# Mutating a nanobody against bacterial glutaredoxin 2

Target, bacterial glutaredoxin 2: MTLFTKPGCEKCHYITDKFDLPALGIREDILAPDNPEALAHLAWHELVDVAERELPILVLDDMSHISGAIKIKSYLSKQAVGA

Starting nanobody, numbered sequentially along the chain: QVQLQESGGGLVQAGGSLRLSCAASGSVEGIDEYDWDRQAPGKQRELVATIDKDDLTLYADSVKGRFTISRDNAKNTVYLQMNSLKPEDTAVYYCNAEELLYRLRYIKYWGQGTQVTVSS

A model of the two together, with the target as the first chain:
Amino acid sequence: MTLFTKPGCEKCHYITDKFDLPALGIREDILAPDNPEALAHLAWHELVDVAERELPILVLDDMSHISGAIKIKSYLSKQAVGA
Amino acid sequence: QVQLQESGGGLVQAGGSLRLSCAASGSVEGIDEYDWDRQAPGKQRELVATIDKDDLTLYADSVKGRFTISRDNAKNTVYLQMNSLKPEDTAVYYCNAEELLYRLRYIKYWGQGTQVTVSS
């Protein structure tokens, strides 16, 4: 699974601080000008327009996505890592 | 231990407003985050709003622009201001709180719920 974030995104930071992403098998791809691989990965999933409207975005193993911190929180809380 | 008591629910006409309160008591110093959830009859529980330790707020799409979560740390109380209410907002509303025990480990406490009924 991949979590797309960007610098200065408070809602992205909320997810990365609350959840143990490595333990959940989640890679963070930071959408920054000095990280063209993350931008290419986002474009490969066809999520550029989604990311312009809302971050963070979680891409699941089935290639579906969840956009927005509250939905991602609800999803990850059910994955049963931590309290 | 943490105790949560919701209040402010009731019957209201569509287009109306309610303010829910959630009073926290007990060992409240470790509470890191508050949530409001709701559950309509025959439906799954839905996370409605969150406020974290830094006052970051998150809202479900179904309530954005209509609902506002806030807190008063002096009173250990969290509020949900619900405006422009719709019949679809009819549910039992639950306050819940998360306490951080240690890095990335949380305990969750639940209130007993307060009924909100929105008539058309």

Nothing was measured in the lab: all structures and outcomes were computed predictions.

## Glu98Trp

The nanobody's Glu98, in CDR3, formed a salt bridge with target Lys18. Binding was modelled for Glu98Trp, which hurt it severely. No reliable pose emerged, perhaps because a bulky, neutral ring could not replace the charge pairing.

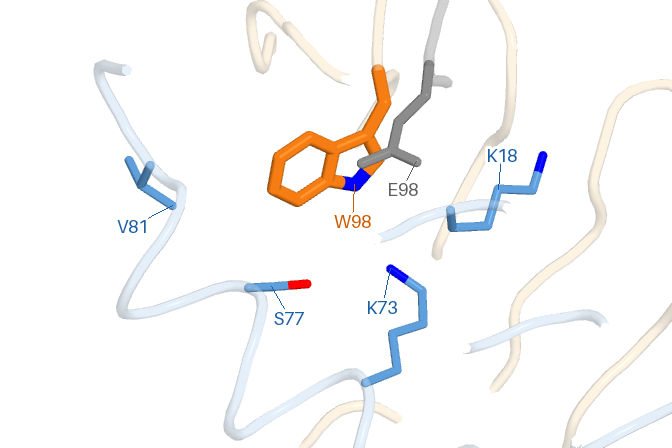
Glu98Trp with target Lys18, Lys73, Ser77 and Val81, showing the old side chain in gray, the new in orange and the target's residues in blue. Here and below, any dashes link polar atoms that lie close in one sampled model; the discussion ignores those that don't recur across predictions.

## Asp52Thr

Asp52, in CDR2, lay against target Tyr14. The Asp52Thr variant showed improved predicted binding and became the baseline. Threonine kept the contact, and its neutral, methyl-bearing side chain probably suited the aromatic ring better than a carboxylate did.

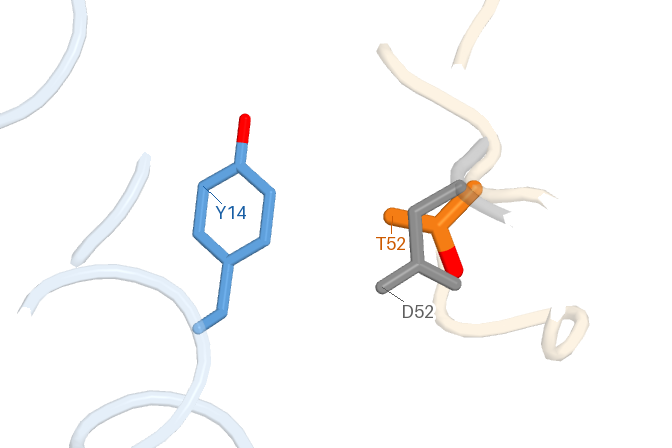
Asp52Thr beside target Tyr14.

## Leu56Gln/Tyr59Arg

In CDR2, Leu56 rested on target Glu10 and Tyr14, while Tyr59 grazed target Ile70. The short version for Leu56Gln/Tyr59Arg: likely much worse binding. Gln56 hydrogen-bonded to the Glu10 backbone but left Tyr14, and Arg59 remained marginal. Lost hydrophobic packing was a plausible cause, though neither mutation was tested alone.

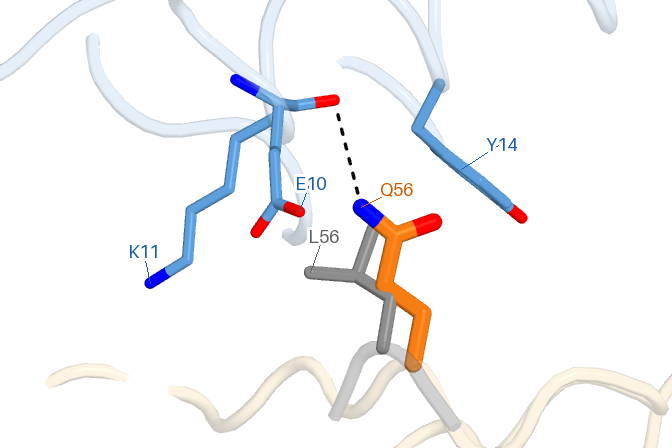
Leu56Gln with target Glu10, Lys11 and Tyr14.

## Thr57Leu

Thr57, also in CDR2, only brushed target Lys11. With Thr57Leu, predicted binding was preserved, and the baseline stayed. Leucine was equally peripheral, so its added hydrophobic surface apparently had little to cover.

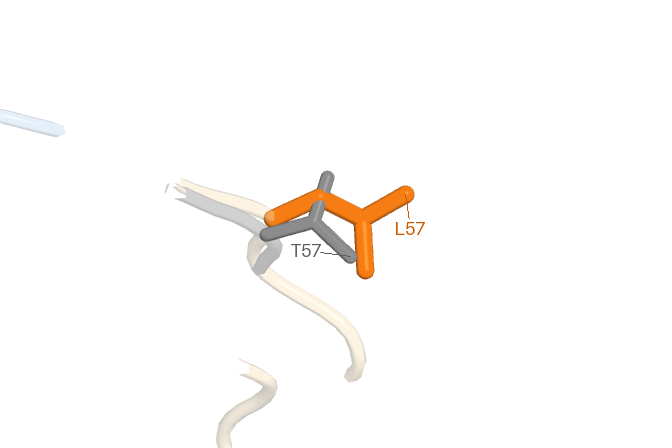
Thr57Leu, with no target residue close enough to draw.

## Leu56Tyr

This mutation put an aromatic ring where Leu56 met target Glu10 and Tyr14. Binding was modelled for Leu56Tyr, which weakened it. Tyrosine kept both contacts, but framework Asp61 lost its salt bridge to target Lys71, and framework Lys64 approached the like-charged target Lys11. The larger ring may have nudged the nanobody out of position.

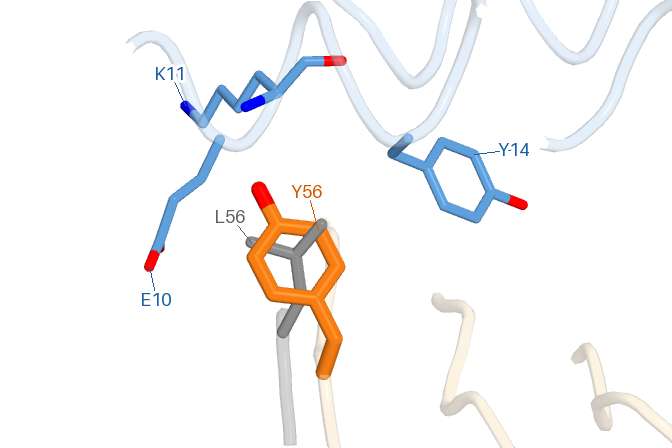
Leu56Tyr with target Glu10, Lys11 and Tyr14.

## Glu33Gln

Glu33, in CDR1, packed against and hydrogen-bonded to target Tyr14, and formed salt bridges with target Lys18 and Lys73. The Glu33Gln variant showed sharply reduced predicted binding. Its pose was uncertain. Glutamine has nearly the same shape as glutamate, which pointed to the negative charge as the important feature.

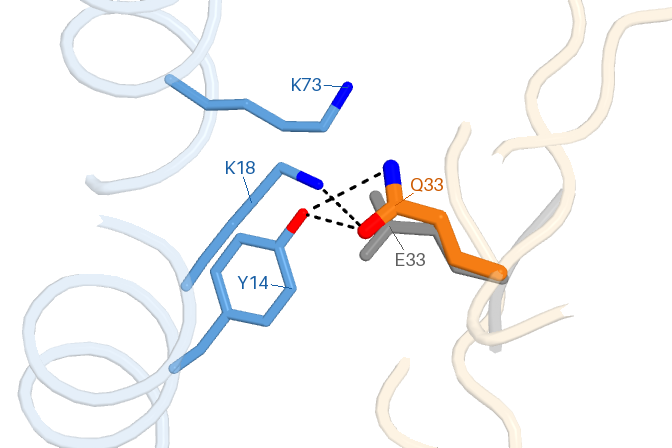
Glu33Gln with target Tyr14, Lys18 and Lys73.

## Thr50Trp/Tyr59Ile

In CDR2, Thr50 hydrogen-bonded to target Lys73, and Tyr59 sat at the fringe of target Ile70. The short version for Thr50Trp/Tyr59Ile: likely far weaker binding. The complex could not be modelled with confidence. Tryptophan may have crowded the interface, although the loss of Tyr59 could also have mattered.

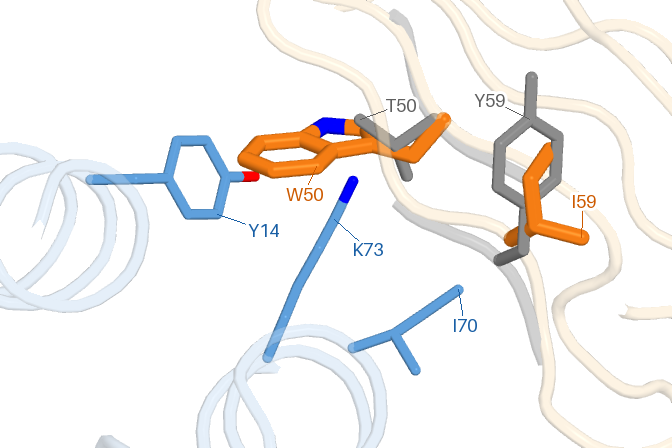
Thr50Trp/Tyr59Ile laid onto the earlier design's pose, with target Tyr14, Ile70 and Lys73.

## Asp35Leu/Leu56Met/Leu58Ile

Asp35, in CDR1, formed a salt bridge with target Lys73. Leu56 touched target Glu10 and Tyr14, and Leu58, in CDR2, nestled among target Lys11, Tyr14, Ala69 and Ile70. With Asp35Leu/Leu56Met/Leu58Ile, predicted binding diminished.

Met56 kept its partners, Ile58 lost Lys11, and Leu35 scarcely reached Lys73. That lysine also lost its contacts with the nanobody's Glu33, Leu47 and Thr50, while the nanobody's Lys64 and Lys108 approached target lysines. Disruption of the polar network around Lys73 probably contributed.

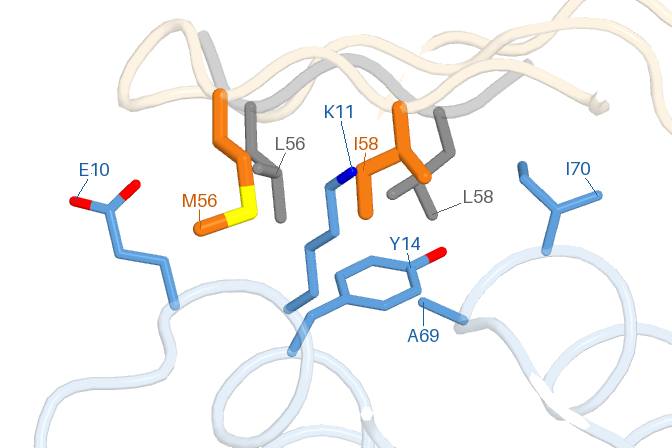
Leu58Ile and Leu56Met with target Glu10, Lys11, Tyr14, Ala69 and Ile70.

## Leu56Arg/Leu104Ile

Leu56 covered target Glu10 and Tyr14, while Leu104, in CDR3, leaned on target Lys18 and Asp20. Binding was modelled for Leu56Arg/Leu104Ile, which hurt it badly. Arg56 retained only Tyr14 and Ile104 only Asp20, and the nanobody's Lys64 again neared target Lys11. Poorer packing at either position could have been responsible.

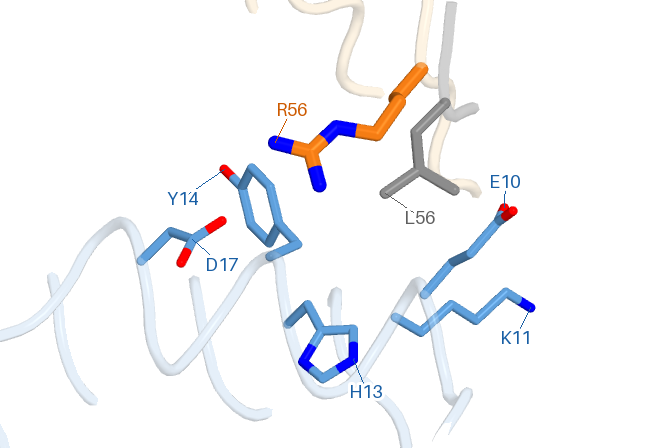
Leu56Arg with target Glu10, Lys11, His13, Tyr14 and Asp17.

## Glu33Lys/Leu104Met

Glu33 engaged target Tyr14, Lys18 and Lys73, and Leu104 touched target Lys18 and Asp20. The Glu33Lys/Leu104Met variant showed greatly reduced predicted binding. No dependable pose was found. A positive charge between the target's lysines would be expected to repel them, consistent with Glu33Gln, but the effect of Met104 could not be separated.

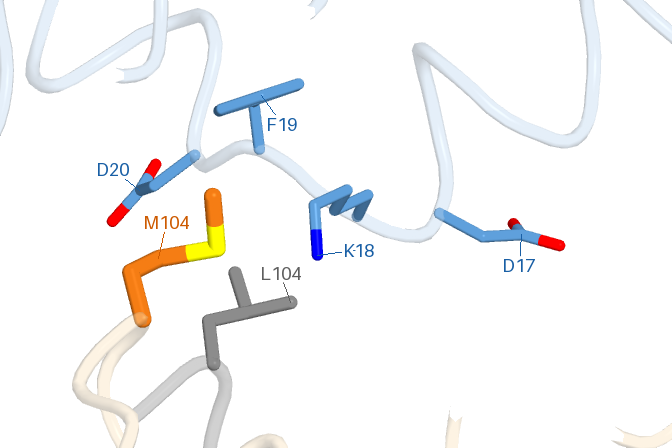
Leu104Met laid onto the earlier design's pose, with target Asp17, Lys18, Phe19 and Asp20.

## Thr50Ile

This mutation removed the hydroxyl of Thr50, which hydrogen-bonded to target Lys73. The short version for Thr50Ile: likely no change in binding, so it was not kept. Isoleucine packed against target Tyr14 and Ile70 instead. Framework Leu47 lost Lys73, and the nanobody's Lys64 and Lys108 drew near target lysines. The new packing may have offset these costs.

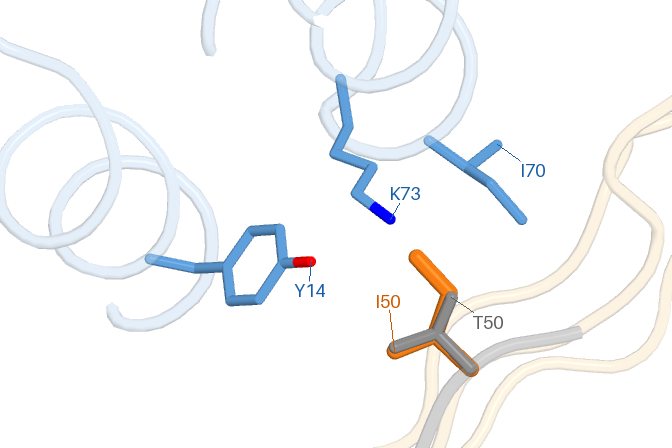
Thr50Ile with target Tyr14, Ile70 and Lys73.

## Arg103Lys/Leu104Ser

In CDR3, Arg103 had no stable target contact, and Leu104 rested on target Lys18 and Asp20. With Arg103Lys/Leu104Ser, predicted binding was enhanced, and this variant became the baseline.

Lys103 hydrogen-bonded to the backbone of target Thr16 and lay along Asp17, Lys18, Phe19 and Asp20. Ser104 bonded backbone to backbone with Lys18 and also hydrogen-bonded to the Asp20 backbone, while the nanobody's Tyr106 left Lys18. Together, the mutations seemed to seat CDR3 where a target helix ends and exposes backbone groups.

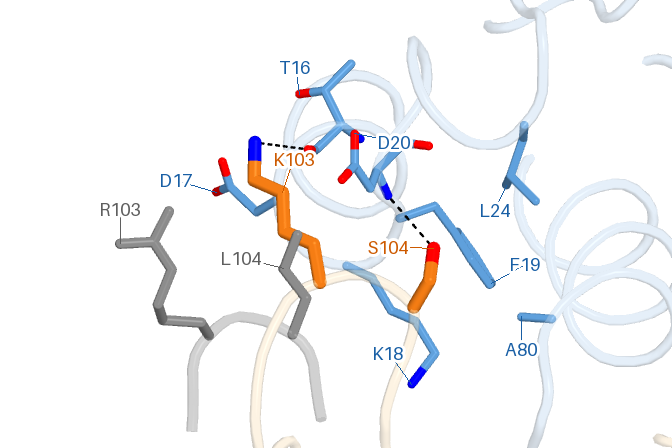
Arg103Lys/Leu104Ser with target Thr16 to Asp20, the old binder laid onto the new pose.

## Leu101Ile

Leu101, in CDR3, made no lasting contact with the target. Binding was modelled for Leu101Ile, which neither helped nor hurt it, and the baseline stood. Isoleucine stayed off the target too, which probably explained the indifference, although framework Leu47 picked up target Ser74.

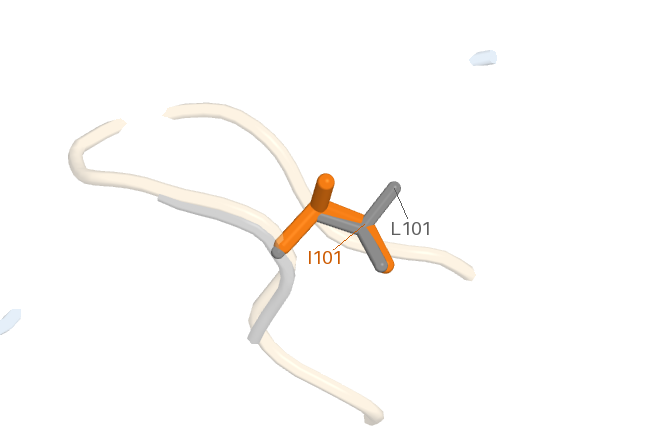
Leu101Ile, with no target residue near enough to show.

## Leu58Phe/Ser104Gly

Leu58 sat among target Lys11, Tyr14, Ala69 and Ile70, and Ser104 bonded to the backbone of target Lys18 and Asp20. The Leu58Phe/Ser104Gly variant showed much lower predicted binding.

Phe58 kept the same neighbours, but Gly104 lost the Asp20 bond, and the nanobody's Tyr106 replaced Lys103 against Lys18. Glycine may have loosened the loop, or phenylalanine may have fitted poorly.

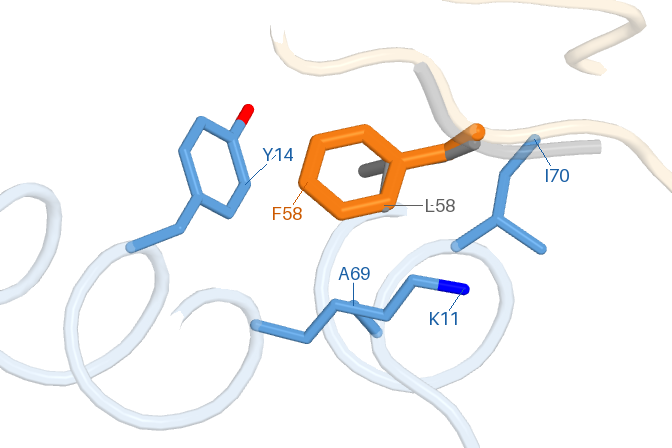
Leu58Phe with target Lys11, Tyr14, Ala69 and Ile70.

## Leu58Arg/Ser104Gly

Here arginine replaced Leu58 on the patch around target Tyr14 and Ile70, and glycine again replaced Ser104 beside target Lys18 and Asp20. The short version for Leu58Arg/Ser104Gly: likely much worse binding. The pose was unreliable. A positive charge probably clashed with this largely hydrophobic patch beside target Lys11, though the shared Ser104Gly could have explained both this loss and the last.

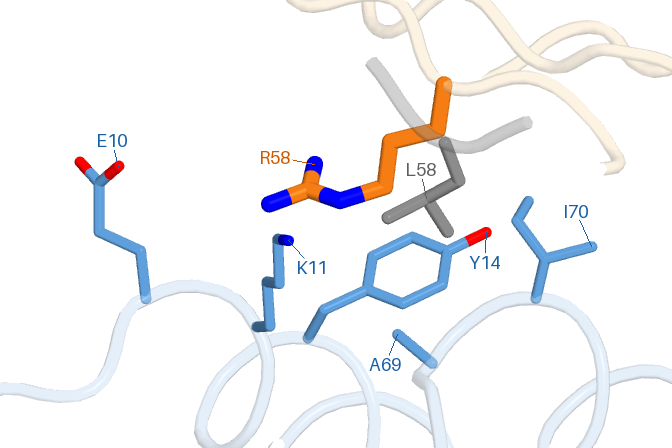
Leu58Arg with target Glu10, Lys11, Tyr14, Ala69 and Ile70.

## Asp32Ser/Asp35Asn/Tyr106Glu

In CDR1, Asp32 had no persistent target contact and Asp35 paired with target Lys73. Tyr106, in CDR3, bonded backbone to backbone with target Ala83. With Asp32Ser/Asp35Asn/Tyr106Glu, predicted binding improved, and the baseline took all three mutations.

Asn35 held Lys73 through a hydrogen bond, suggesting that a neutral polar partner sufficed there. Neither Ser32 nor Glu106 engaged the target consistently, so the contacts did not explain the gain.

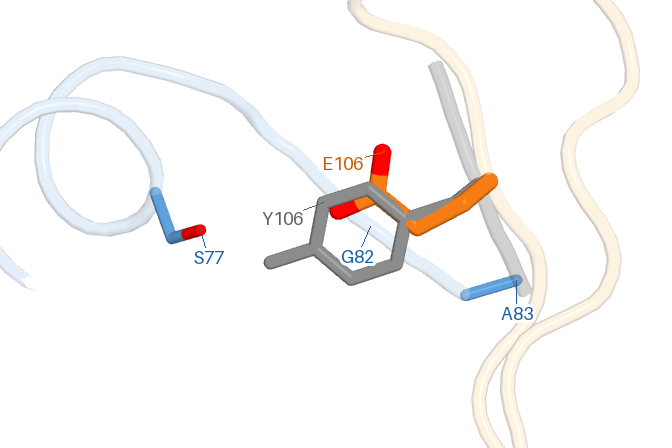
Tyr106Glu with target Ser77, Gly82 and Ala83.

## Leu56Tyr/Lys108Trp

Leu56 now touched target Glu10, Lys11 and Tyr14, while Lys108, in CDR3, had no regular partner. Binding was modelled for Leu56Tyr/Lys108Trp, which weakened it greatly.

Tyr56 lost Lys11, and Trp108 reached target Ser77. The nanobody's Glu106 paired with target Lys18, but its Leu100 left that lysine, and its Lys64 lost a salt bridge to target Glu54 and approached Lys11. Tyr56 was a likely contributor, given its earlier result alone.

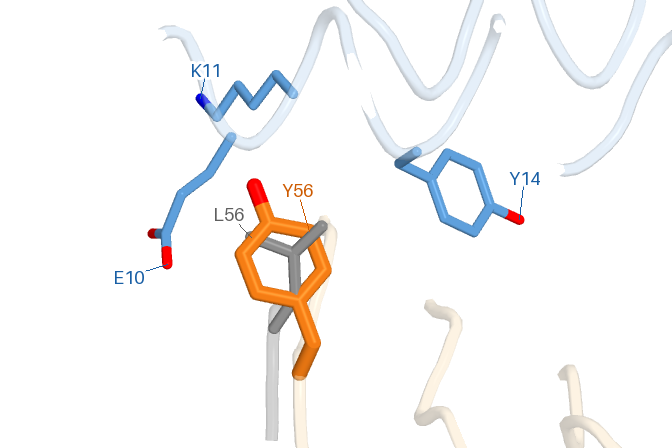
Leu56Tyr with target Glu10, Lys11 and Tyr14.

## Lys103Trp/Lys108Trp

Lys103 ran along target Thr16 to Asp20, whereas Lys108 had no settled contact. The Lys103Trp/Lys108Trp variant showed steeply reduced predicted binding.

Neither tryptophan held the target. The nanobody also lost Glu33's packing on Tyr14, Glu98's salt bridge to Lys73 and Leu100's contact with Lys18. Removing the Lys103 anchor was a plausible cause, though Lys108Trp appeared in both of the last two variants.

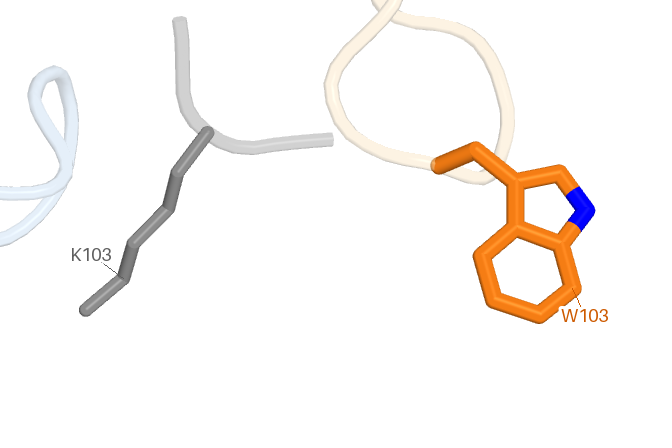
Lys103Trp, the old binder laid onto the new pose, with no target residue close enough to draw.

## The final design

The best design carried Asp32Ser/Asp35Asn/Asp52Thr/Arg103Lys/Leu104Ser/Tyr106Glu. It had a confidently modelled interface and far better predicted binding than the start.

Final sequence: QVQLQESGGGLVQAGGSLRLSCAASGSVEGISEYNWDRQAPGKQRELVATITKDDLTLYADSVKGRFTISRDNAKNTVYLQMNSLKPEDTAVYYCNAEELLYKSREIKYWGQGTQVTVSS

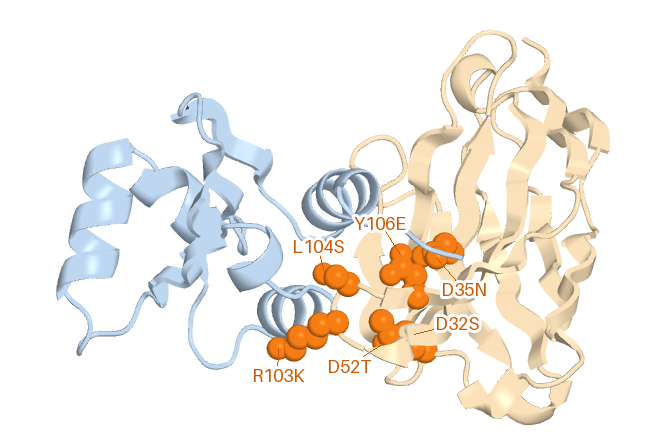
The final complex, with the target in pale blue, the binder in pale orange and side chains that differ from the start as orange spheres.

## What this target wants from a binder

The predictions favored acidic side chains facing target Lys18 and Lys73, supplied by the nanobody's Glu33 and Glu98, with a polar partner for Lys73 at position 35. Framework Asp61 and Lys64 added salt bridges to target Lys71 and Glu54, though neither was mutated.

Around target Tyr14 and Ile70, they favored compact, uncharged residues: threonine at 52, leucine at 56 and 58, and threonine or isoleucine at 50. Along target Thr16 to Asp20, they favored Lys103 and Ser104 together, both hydrogen-bonding to the backbone. Positions 57 and 101 tolerated the swaps tried.

The predictions argued against removing the charge at 33, tryptophan at 98 and tyrosine at 56. With less certainty, since these came in combinations, they also disfavored leucine at 35, glycine at 104, arginine at 56 or 58, and tryptophan at 50, 103 or 108.